Minibinder variants against a Pentapetalae aminotransferase class I/class II large domain-containing protein

Target sequence: MGPEWVTKQVKDHVKNRDIILEALSPLGEGAVKGGEGVIYLWAKLPEQYVDDDKVVRWLATRHGVLVIPGGACGCPGHLSISLGCLTENNCKAAAERLRRGLEDLLSNGIVE

Starting binder, 65 residues: PLSRRQMKRAMPKLREILLEVKKYLEKEYGAESEESKKKIKKKLKEAKEYAAAGLPDKFDDIENN

Here is the predicted structure of the unmutated complex.
């Protein structure tokens, strides 16, 4: 396997995974699955947030980060986070917003 | 992992959410001045660029309008 291009893509995927995993840590390590050889992570929200659509809309409007609502994919109470389309810098920016949003959610709930 | 079917189901919802973000920003900044329109377009572009959802270019109409 030759070129730096292939090696770089593998390294970028792994870096993005680790960055997003750290951002999801407020949910607890048992809440997150996936990322091994796939470009998505699944994060289980606390049970009071089975309406994940409400969480995603709140994150997008108040914290400026967009993730996939699990209910739209048939898996209520989850978020799906893509690893594959971001540069490392954009991934870090998204992760900071995601972490702050999740900490705010867990501490304060959804505040209008 | 997300299947192609699951992602196809999710895309209309993601578009709906981006439209809601636009409406939220319009309320925050006002929608009438060119300065406010530029701020809103920038914020929508940032939300899309920082999206962990892997959004395709087909949502460009939301941020450009």
């Amino acid at each position: 396997m030759g070129p730096e291009w292939v090696t770089k893509q593998v390294k970028d995927h792994v870096k993005n995974r680790d960055i997003i995993l750290e951002a999801l840590s407020p949910l607890g390590e048992g809440a997150v699955k996936g990322g091994e050889g796939v470009i998505y992570l699944w994060a289980k929200l606390p049970e009071q947030y089975v309406d994940d659509d409400k969480v995603v809309r709140w994150l997008a409007t108040r914290h400026g980060v967009l993730v996939i609502p699990g209910g739209a994919c048939g898996c209520p109470g989850h978020l799906s986070i893509s690893l594959g389309c971001l540069t490392e810098n954009n991934c870090k920016a998204a992760a900071e917003r995601l972490r702050r949003g999740l900490e705010d959610l867990l501490s304060n709930g959804i505040v209008e | 992992p997300l299947s192609r079917r699951q992602m196809k189901r999710a895309m209309p919802k993601l578009r709906e959410i981006l439209l809601e973000v636009k409406k939220y920003l319009e309320k925050e900044y006002g929608a009438e001045s060119e300065e406010s329109k530029k701020k809103i377009k920038k914020k929508l572009k940032e939300a899309k660029e920082y999206a962990a959802a892997g959004l395709p270019d087909k949502f460009d109409d939301i941020e450009n309008n």

In the starting model, the binder's N-terminal loop lay against target Val38, Tyr40 and Trp42. Its first helix ran across target Ile68 and Leu66 and along a target helix bearing Asp53, Arg57, Ala60 and Thr61. Its second helix met the target between Asn90 and Arg97, and the following loop formed backbone hydrogen bonds with target Leu66 and Ser82. All structures and binding effects here were computed, with no experimental measurement.

The first variant combined two replacements in the binder, isoleucine 17 to histidine and alanine 52 to threonine, and the predicted effect was weaker binding than the start. Ile17, in the first helix, had rested on target Val56, Arg57 and Leu66, while Ala52 supplied the loop's backbone hydrogen bonds. Neither new residue could be placed reliably, so the contacts left the loss unexplained.

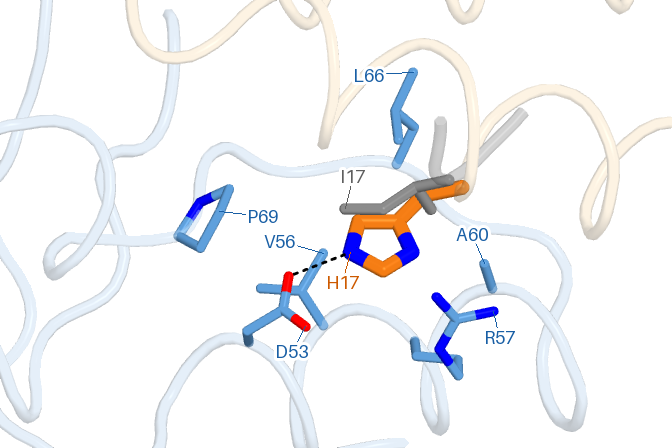
Isoleucine 17 to histidine, with the old side chain gray, the new one orange, and target residues including Val56, Arg57 and Leu66 blue. In every panel, a dashed line is a polar contact in that particular model; a bond that most other predictions lack is treated as absent in the text.

Alanine 52 to leucine, set against the start, gave far stronger predicted binding. Alanine had packed only against target Ile81. Leucine kept that contact and the backbone hydrogen bonds while reaching target Ile20, Val67 and Ala94, which suggests that it filled a hydrophobic pocket too deep for a methyl group. Binder Gly54 also gained a backbone hydrogen bond to target Ser82. This became the best design so far.

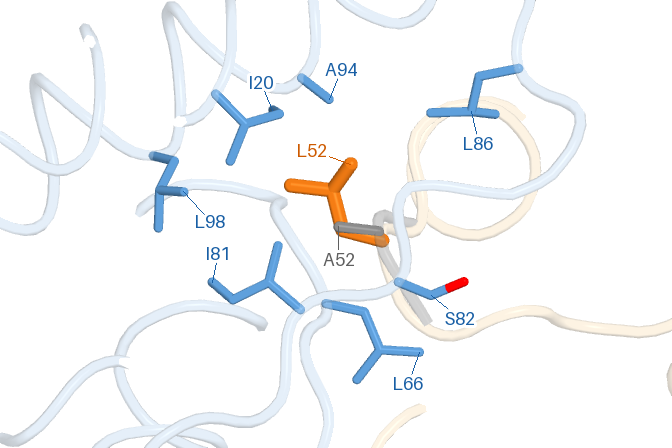
Alanine 52 to leucine among target Ile20, Ile81 and Ala94.

With leucine 2 changed to phenylalanine in the binder's N-terminal loop, predicted affinity roughly matched the best design so far. The ring stayed on target Trp42 and Cys73 but exchanged Tyr40 for Cys75 and Ser80, apparently an even trade. Leucine was retained.

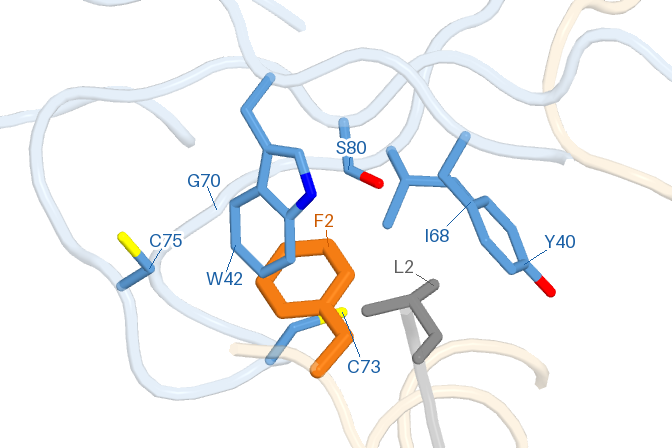
Leucine 2 to phenylalanine near target Tyr40, Trp42, Cys73 and Cys75.

Binding of the leucine 14 to phenylalanine variant was predicted to be impaired. This first-helix leucine had spanned target Leu66 and Ile68, whereas the ring met Ile68 and Pro69. Binder Met7 also lost target Ile68, and binder Gly54 lost its hydrogen bond. A rigid ring may have disturbed the surrounding fit.

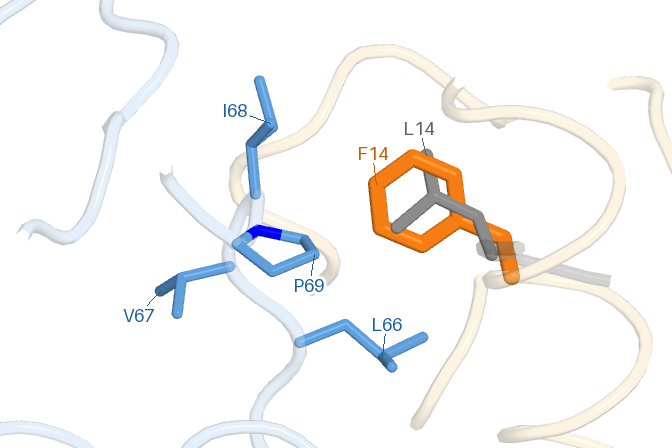
Leucine 14 to phenylalanine beside target Leu66, Ile68 and Pro69.

Relative to the best design so far, leucine 14 to methionine with glutamate 20 to glycine was expected to bind worse. Methionine preserved leucine's contacts and added target Pro69, but glycine gave up the salt bridge to target Arg57. Losing that charge pair and putting flexible glycine in the first helix are plausible costs, though neither replacement was tested alone.

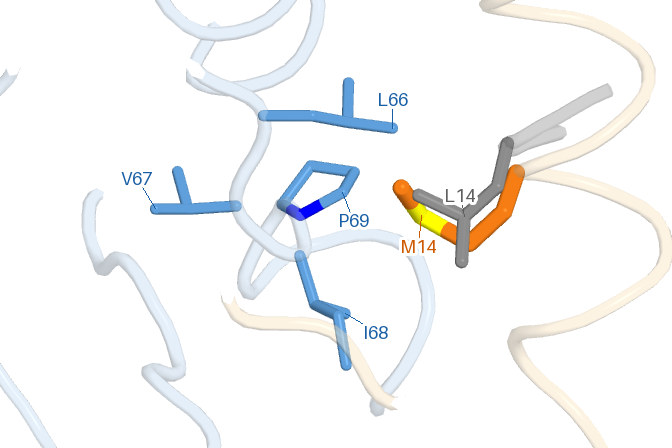
Leucine 14 to methionine beside target Leu66, Ile68 and Pro69.

The predicted effect of leucine 52 to phenylalanine was weaker binding. The ring kept leucine's contacts and added target Val65, Leu86, Ala95 and Leu98, yet binder Gly54 lost its hydrogen bond to target Ser82. Taken with the alanine result, this suggests a preferred size for the pocket, beyond which extra contacts need not help.

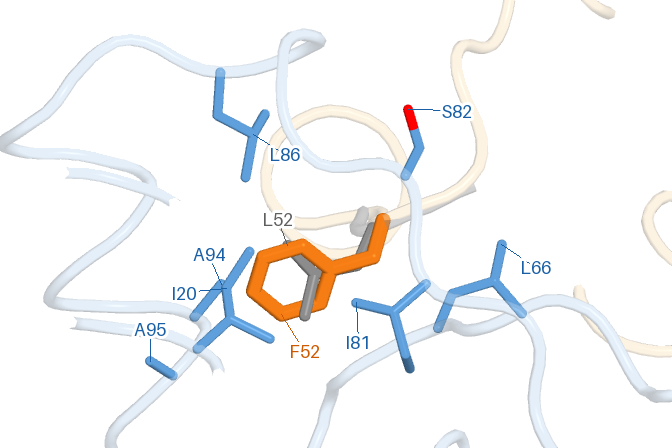
Leucine 52 to phenylalanine among target Ile20, Ile81, Leu86 and Ala95.

Tyrosine 50 to leucine, compared with the best design so far, gave stronger predicted binding and was carried forward. From the binder's second helix, both side chains lay against target Asn90, Ala93, Ala94 and Arg97, so the contacts did not explain the gain. It came despite the loss of binder Gly54's hydrogen bond, which argues against that bond being essential.

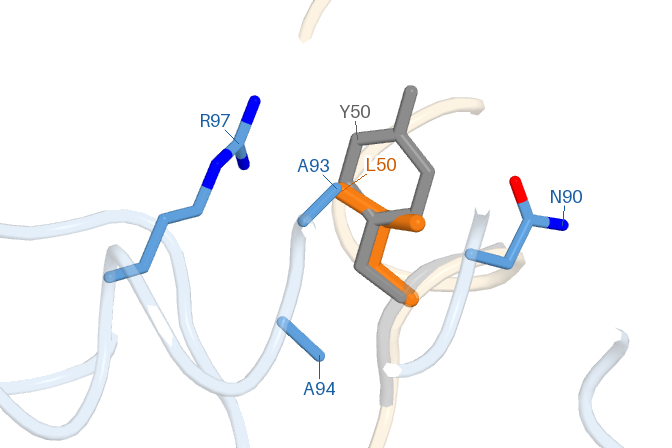
Tyrosine 50 to leucine against target Asn90, Ala93, Ala94 and Arg97.

When leucine 2 to phenylalanine was made on this updated binder, computed affinity stayed about level. Leucine had touched target Tyr40, Trp42 and Cys73, and the ring kept only Trp42. Aromatic contact may have made up the difference, but the replacement was not adopted.

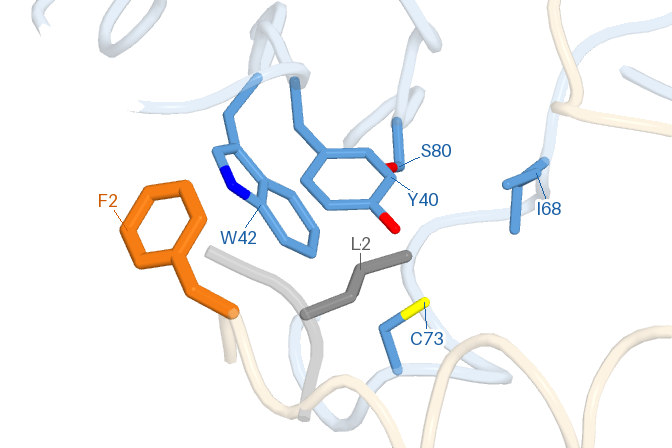
Leucine 2 to phenylalanine near target Tyr40, Trp42 and Cys73.

In predicted binding, the valine 21 to asparagine variant was impaired. Valine, in the first helix, had sat against target Ala60 and Thr61, which asparagine only grazed, and binder Tyr24 lost contact with target Arg62. A polar amide was probably a poor match for this small patch of methyl groups.

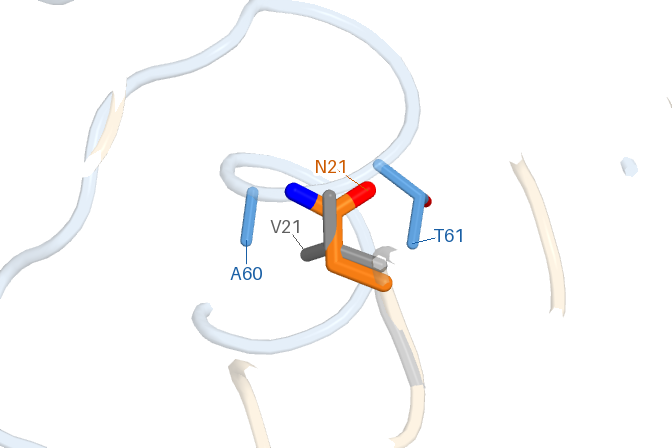
Valine 21 to asparagine beside target Ala60 and Thr61.

Relative to the best design so far, proline 1 to serine with proline 56 to glutamine was predicted to bind better, and both were kept. Neither loop proline had made a lasting target contact. The serine brushed target Val38, Tyr40 and Trp42, and the glutamine brushed target Leu86.

Elsewhere, binder Glu46 traded its salt bridge with target Arg97 for a backbone hydrogen bond, binder Ala47 bonded to the backbone of target Leu66, and binder Glu49 met target Leu86. Binder Glu16 and Leu18 lost their packing on target Arg57 and Leu66, respectively. Removing prolines may have let the backbone resettle, but neither replacement can be credited separately.

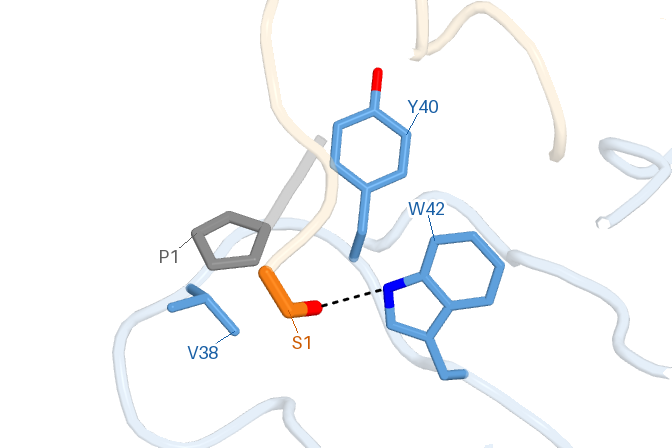
Proline 1 to serine near target Val38, Tyr40 and Trp42.

The computed effect of leucine 55 to valine was stronger binding, making this the best design so far. The loop leucine had no persistent target contact, and valine only skimmed target Leu66. However, the contacts just gained by binder Glu46, Ala47 and Glu49 disappeared, binder Glu16 and Leu18 recovered their packing, and binder Ile17 reached target Pro69. The benefit was probably indirect, through the seating of the helices.

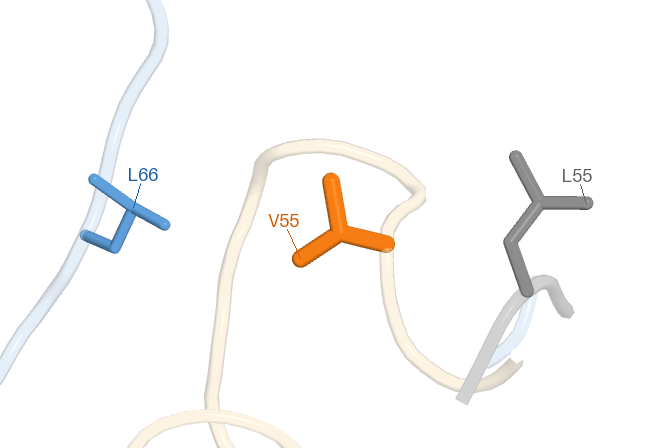
Leucine 55 to valine near target Leu66, with the old binder laid onto the new pose.

Valine 21 to tyrosine, against the best design so far, gave weaker predicted binding. Tyrosine kept target Ala60 and Thr61 and added Gly64, but binder Glu16, Ile17 and Leu18 lost their newly gained packing, while the contacts of binder Glu46, Ala47 and Glu49 returned. The bulky ring may have nudged the first helix out of place.

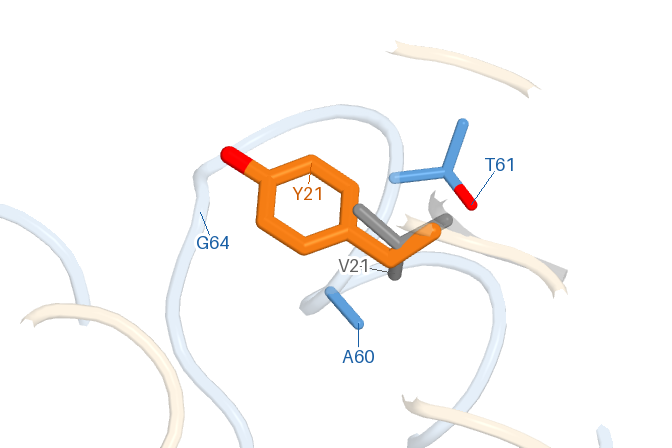
Valine 21 to tyrosine beside target Ala60, Thr61 and Gly64.

With leucine 2 changed to valine on the binder, modelled affinity decreased. The shorter side chain held target Tyr40 and Trp42 but lost Cys73, and the first helix shed the same contacts as in the preceding variant. Phenylalanine had once lost target Cys73 without penalty, so reduced bulk or the wider rearrangement seems the likelier cause.

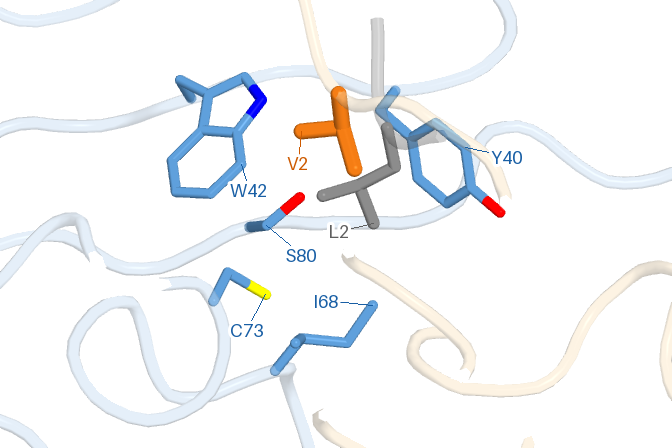
Leucine 2 to valine near target Tyr40, Trp42 and Cys73.

Binding of the variant pairing serine 1 to asparagine with leucine 52 to threonine was predicted to be impaired. Asparagine made fuller contact with target Val38 than serine had. Small, polar threonine lost the pocket contacts and backbone hydrogen bonds, scarcely reaching target Ser82. The vacated pocket is the more plausible cause, although the pairing prevents a firm assignment.

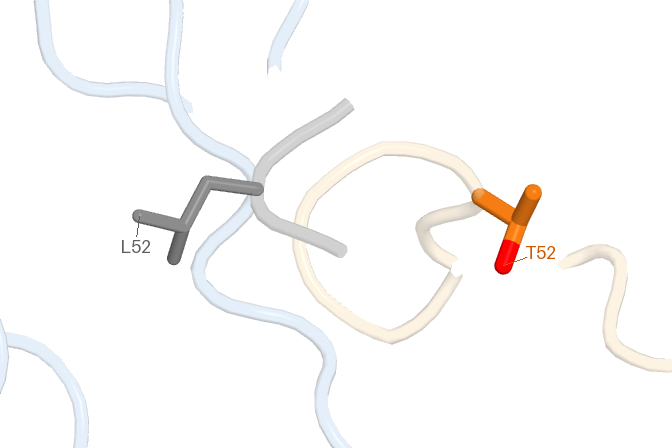
Leucine 52 to threonine, with the old binder laid onto the new pose and no target residue close enough to draw.

Relative to the best design so far, isoleucine 17 to lysine with alanine 53 to isoleucine was expected to bind far worse. Lysine formed a salt bridge with target Asp53, but binder Lys13 lost its own bridge to that residue. The new charge also lay near positive target Arg57 and against nonpolar target Val56 and Leu66, probably a costly setting. At binder loop position 53, isoleucine touched target Leu66, Val67 and Ile68 as alanine had, though its bulk could have contributed.

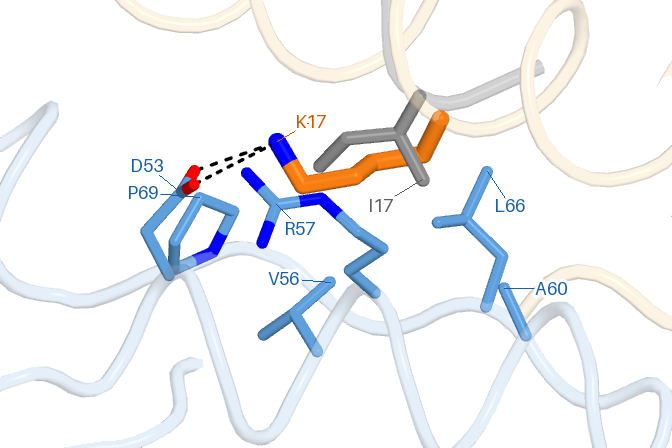
Isoleucine 17 to lysine among target Asp53, Val56, Arg57 and Leu66.

The predicted effect of leucine 52 to glutamate was weaker binding. Leucine's pocket contacts and backbone hydrogen bonds vanished, leaving a glancing contact with target Ser82. Burying a carboxylate among hydrophobic side chains is expensive, which probably kept glutamate out of the pocket.

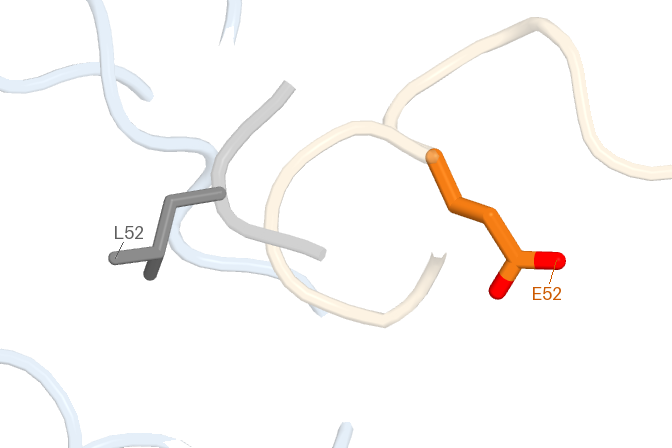
Leucine 52 to glutamate, with the old binder overlaid on the new pose and no target residue near enough to show.

Alanine 53 to arginine, versus the best design so far, weakened predicted binding. The binder's alanine had nestled against target Leu66, Val67 and Ile68, while arginine lay against target Ile39 and Gly84 instead, and the first helix lost some packing. The long, charged side chain apparently could not use the space that suited a methyl group.

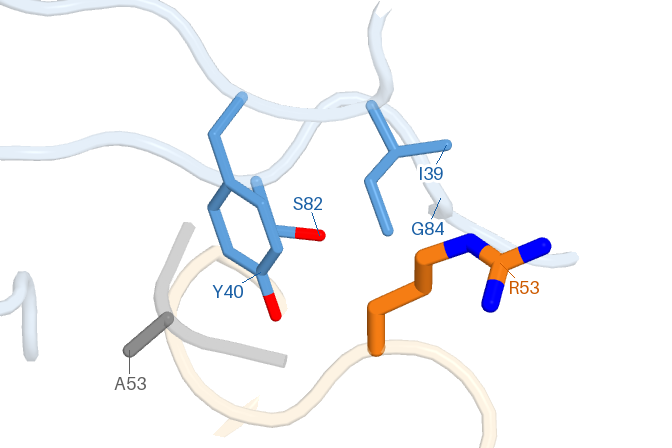
Alanine 53 to arginine near target Ile39 and Gly84, with the old binder laid onto the new pose.

With alanine 10 to glutamine and glutamine 56 to methionine on the binder, computed affinity fell. In the first helix, Gln10 turned alanine's faint contacts with target Ile68 and Ala72 into close ones and hydrogen-bonded to the latter's backbone, but binder Gln6 lost its bond and packing with target Cys73. Binder position 56 stayed peripheral, moving from target Cys85 and Leu86 to Leu66. The glutamines at 6 and 10 may have competed for room, though the replacements were not separated.

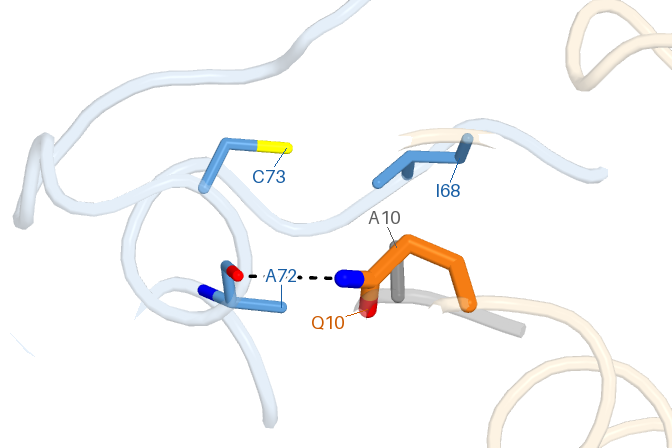
Alanine 10 to glutamine beside target Ile68, Ala72 and Cys73.

In predicted binding, leucine 2 to phenylalanine was essentially unchanged from the best design so far. The ring added target Ile68 and Ser80 to leucine's contacts, while binder Leu18 lost target Leu66. The broader contact brought no clear advantage, and leucine stayed.

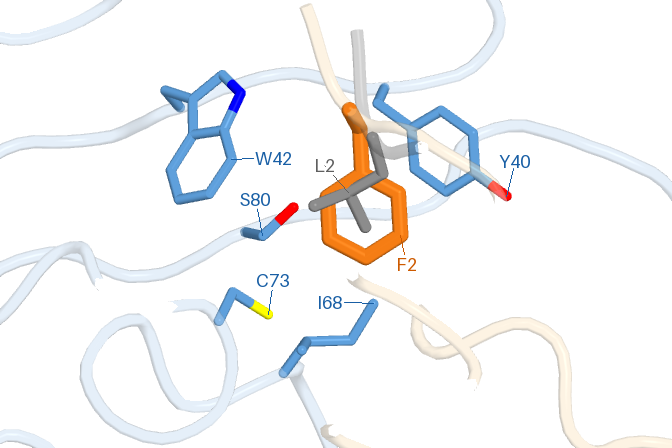
Leucine 2 to phenylalanine among target Tyr40, Trp42, Ile68 and Ser80.

The best design overall carried proline 1 to serine, tyrosine 50 to leucine, alanine 52 to leucine, leucine 55 to valine and proline 56 to glutamine. It was predicted to bind far better than the start, with a confidently modelled interface.

Final binder: SLSRRQMKRAMPKLREILLEVKKYLEKEYGAESEESKKKIKKKLKEAKELALAGVQDKFDDIENN

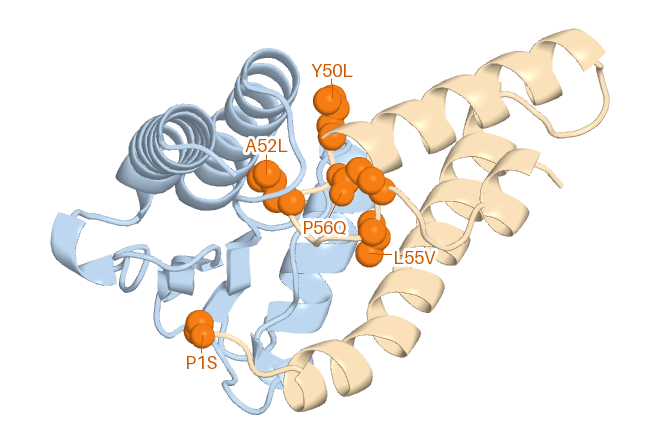
The final complex, with the target pale blue, the binder pale orange and the side chains that differ from the start as orange spheres.

The predictions favored, above all, a medium-sized aliphatic side chain at binder position 52, filling the pocket of target Ile20, Val67, Ile81 and Ala94 while its backbone bonded to target Leu66 and Ser82. Leucine outperformed alanine, phenylalanine and glutamate there. Nearby on the binder, they preferred leucine to tyrosine at 50, alanine to arginine at 53, and valine to leucine at 55. Serine 1 and glutamine 56 were favored as a pair over prolines.

Along the first helix, the favored binder kept aliphatic Leu14, Ile17 and Val21 against the target, with Lys13 paired to target Asp53, Glu16 and Glu20 paired to target Arg57, and Gln6 bonded to the backbone of target Cys73. Binder position 2 accepted leucine or phenylalanine but fared worse with valine. The predictions argued against aromatic rings at binder positions 14, 21 and 52, asparagine at 21, and charged side chains in the loop's hydrophobic contacts. On the less direct evidence of paired replacements, they also disfavored histidine or lysine at 17, glycine at 20 and threonine at 52.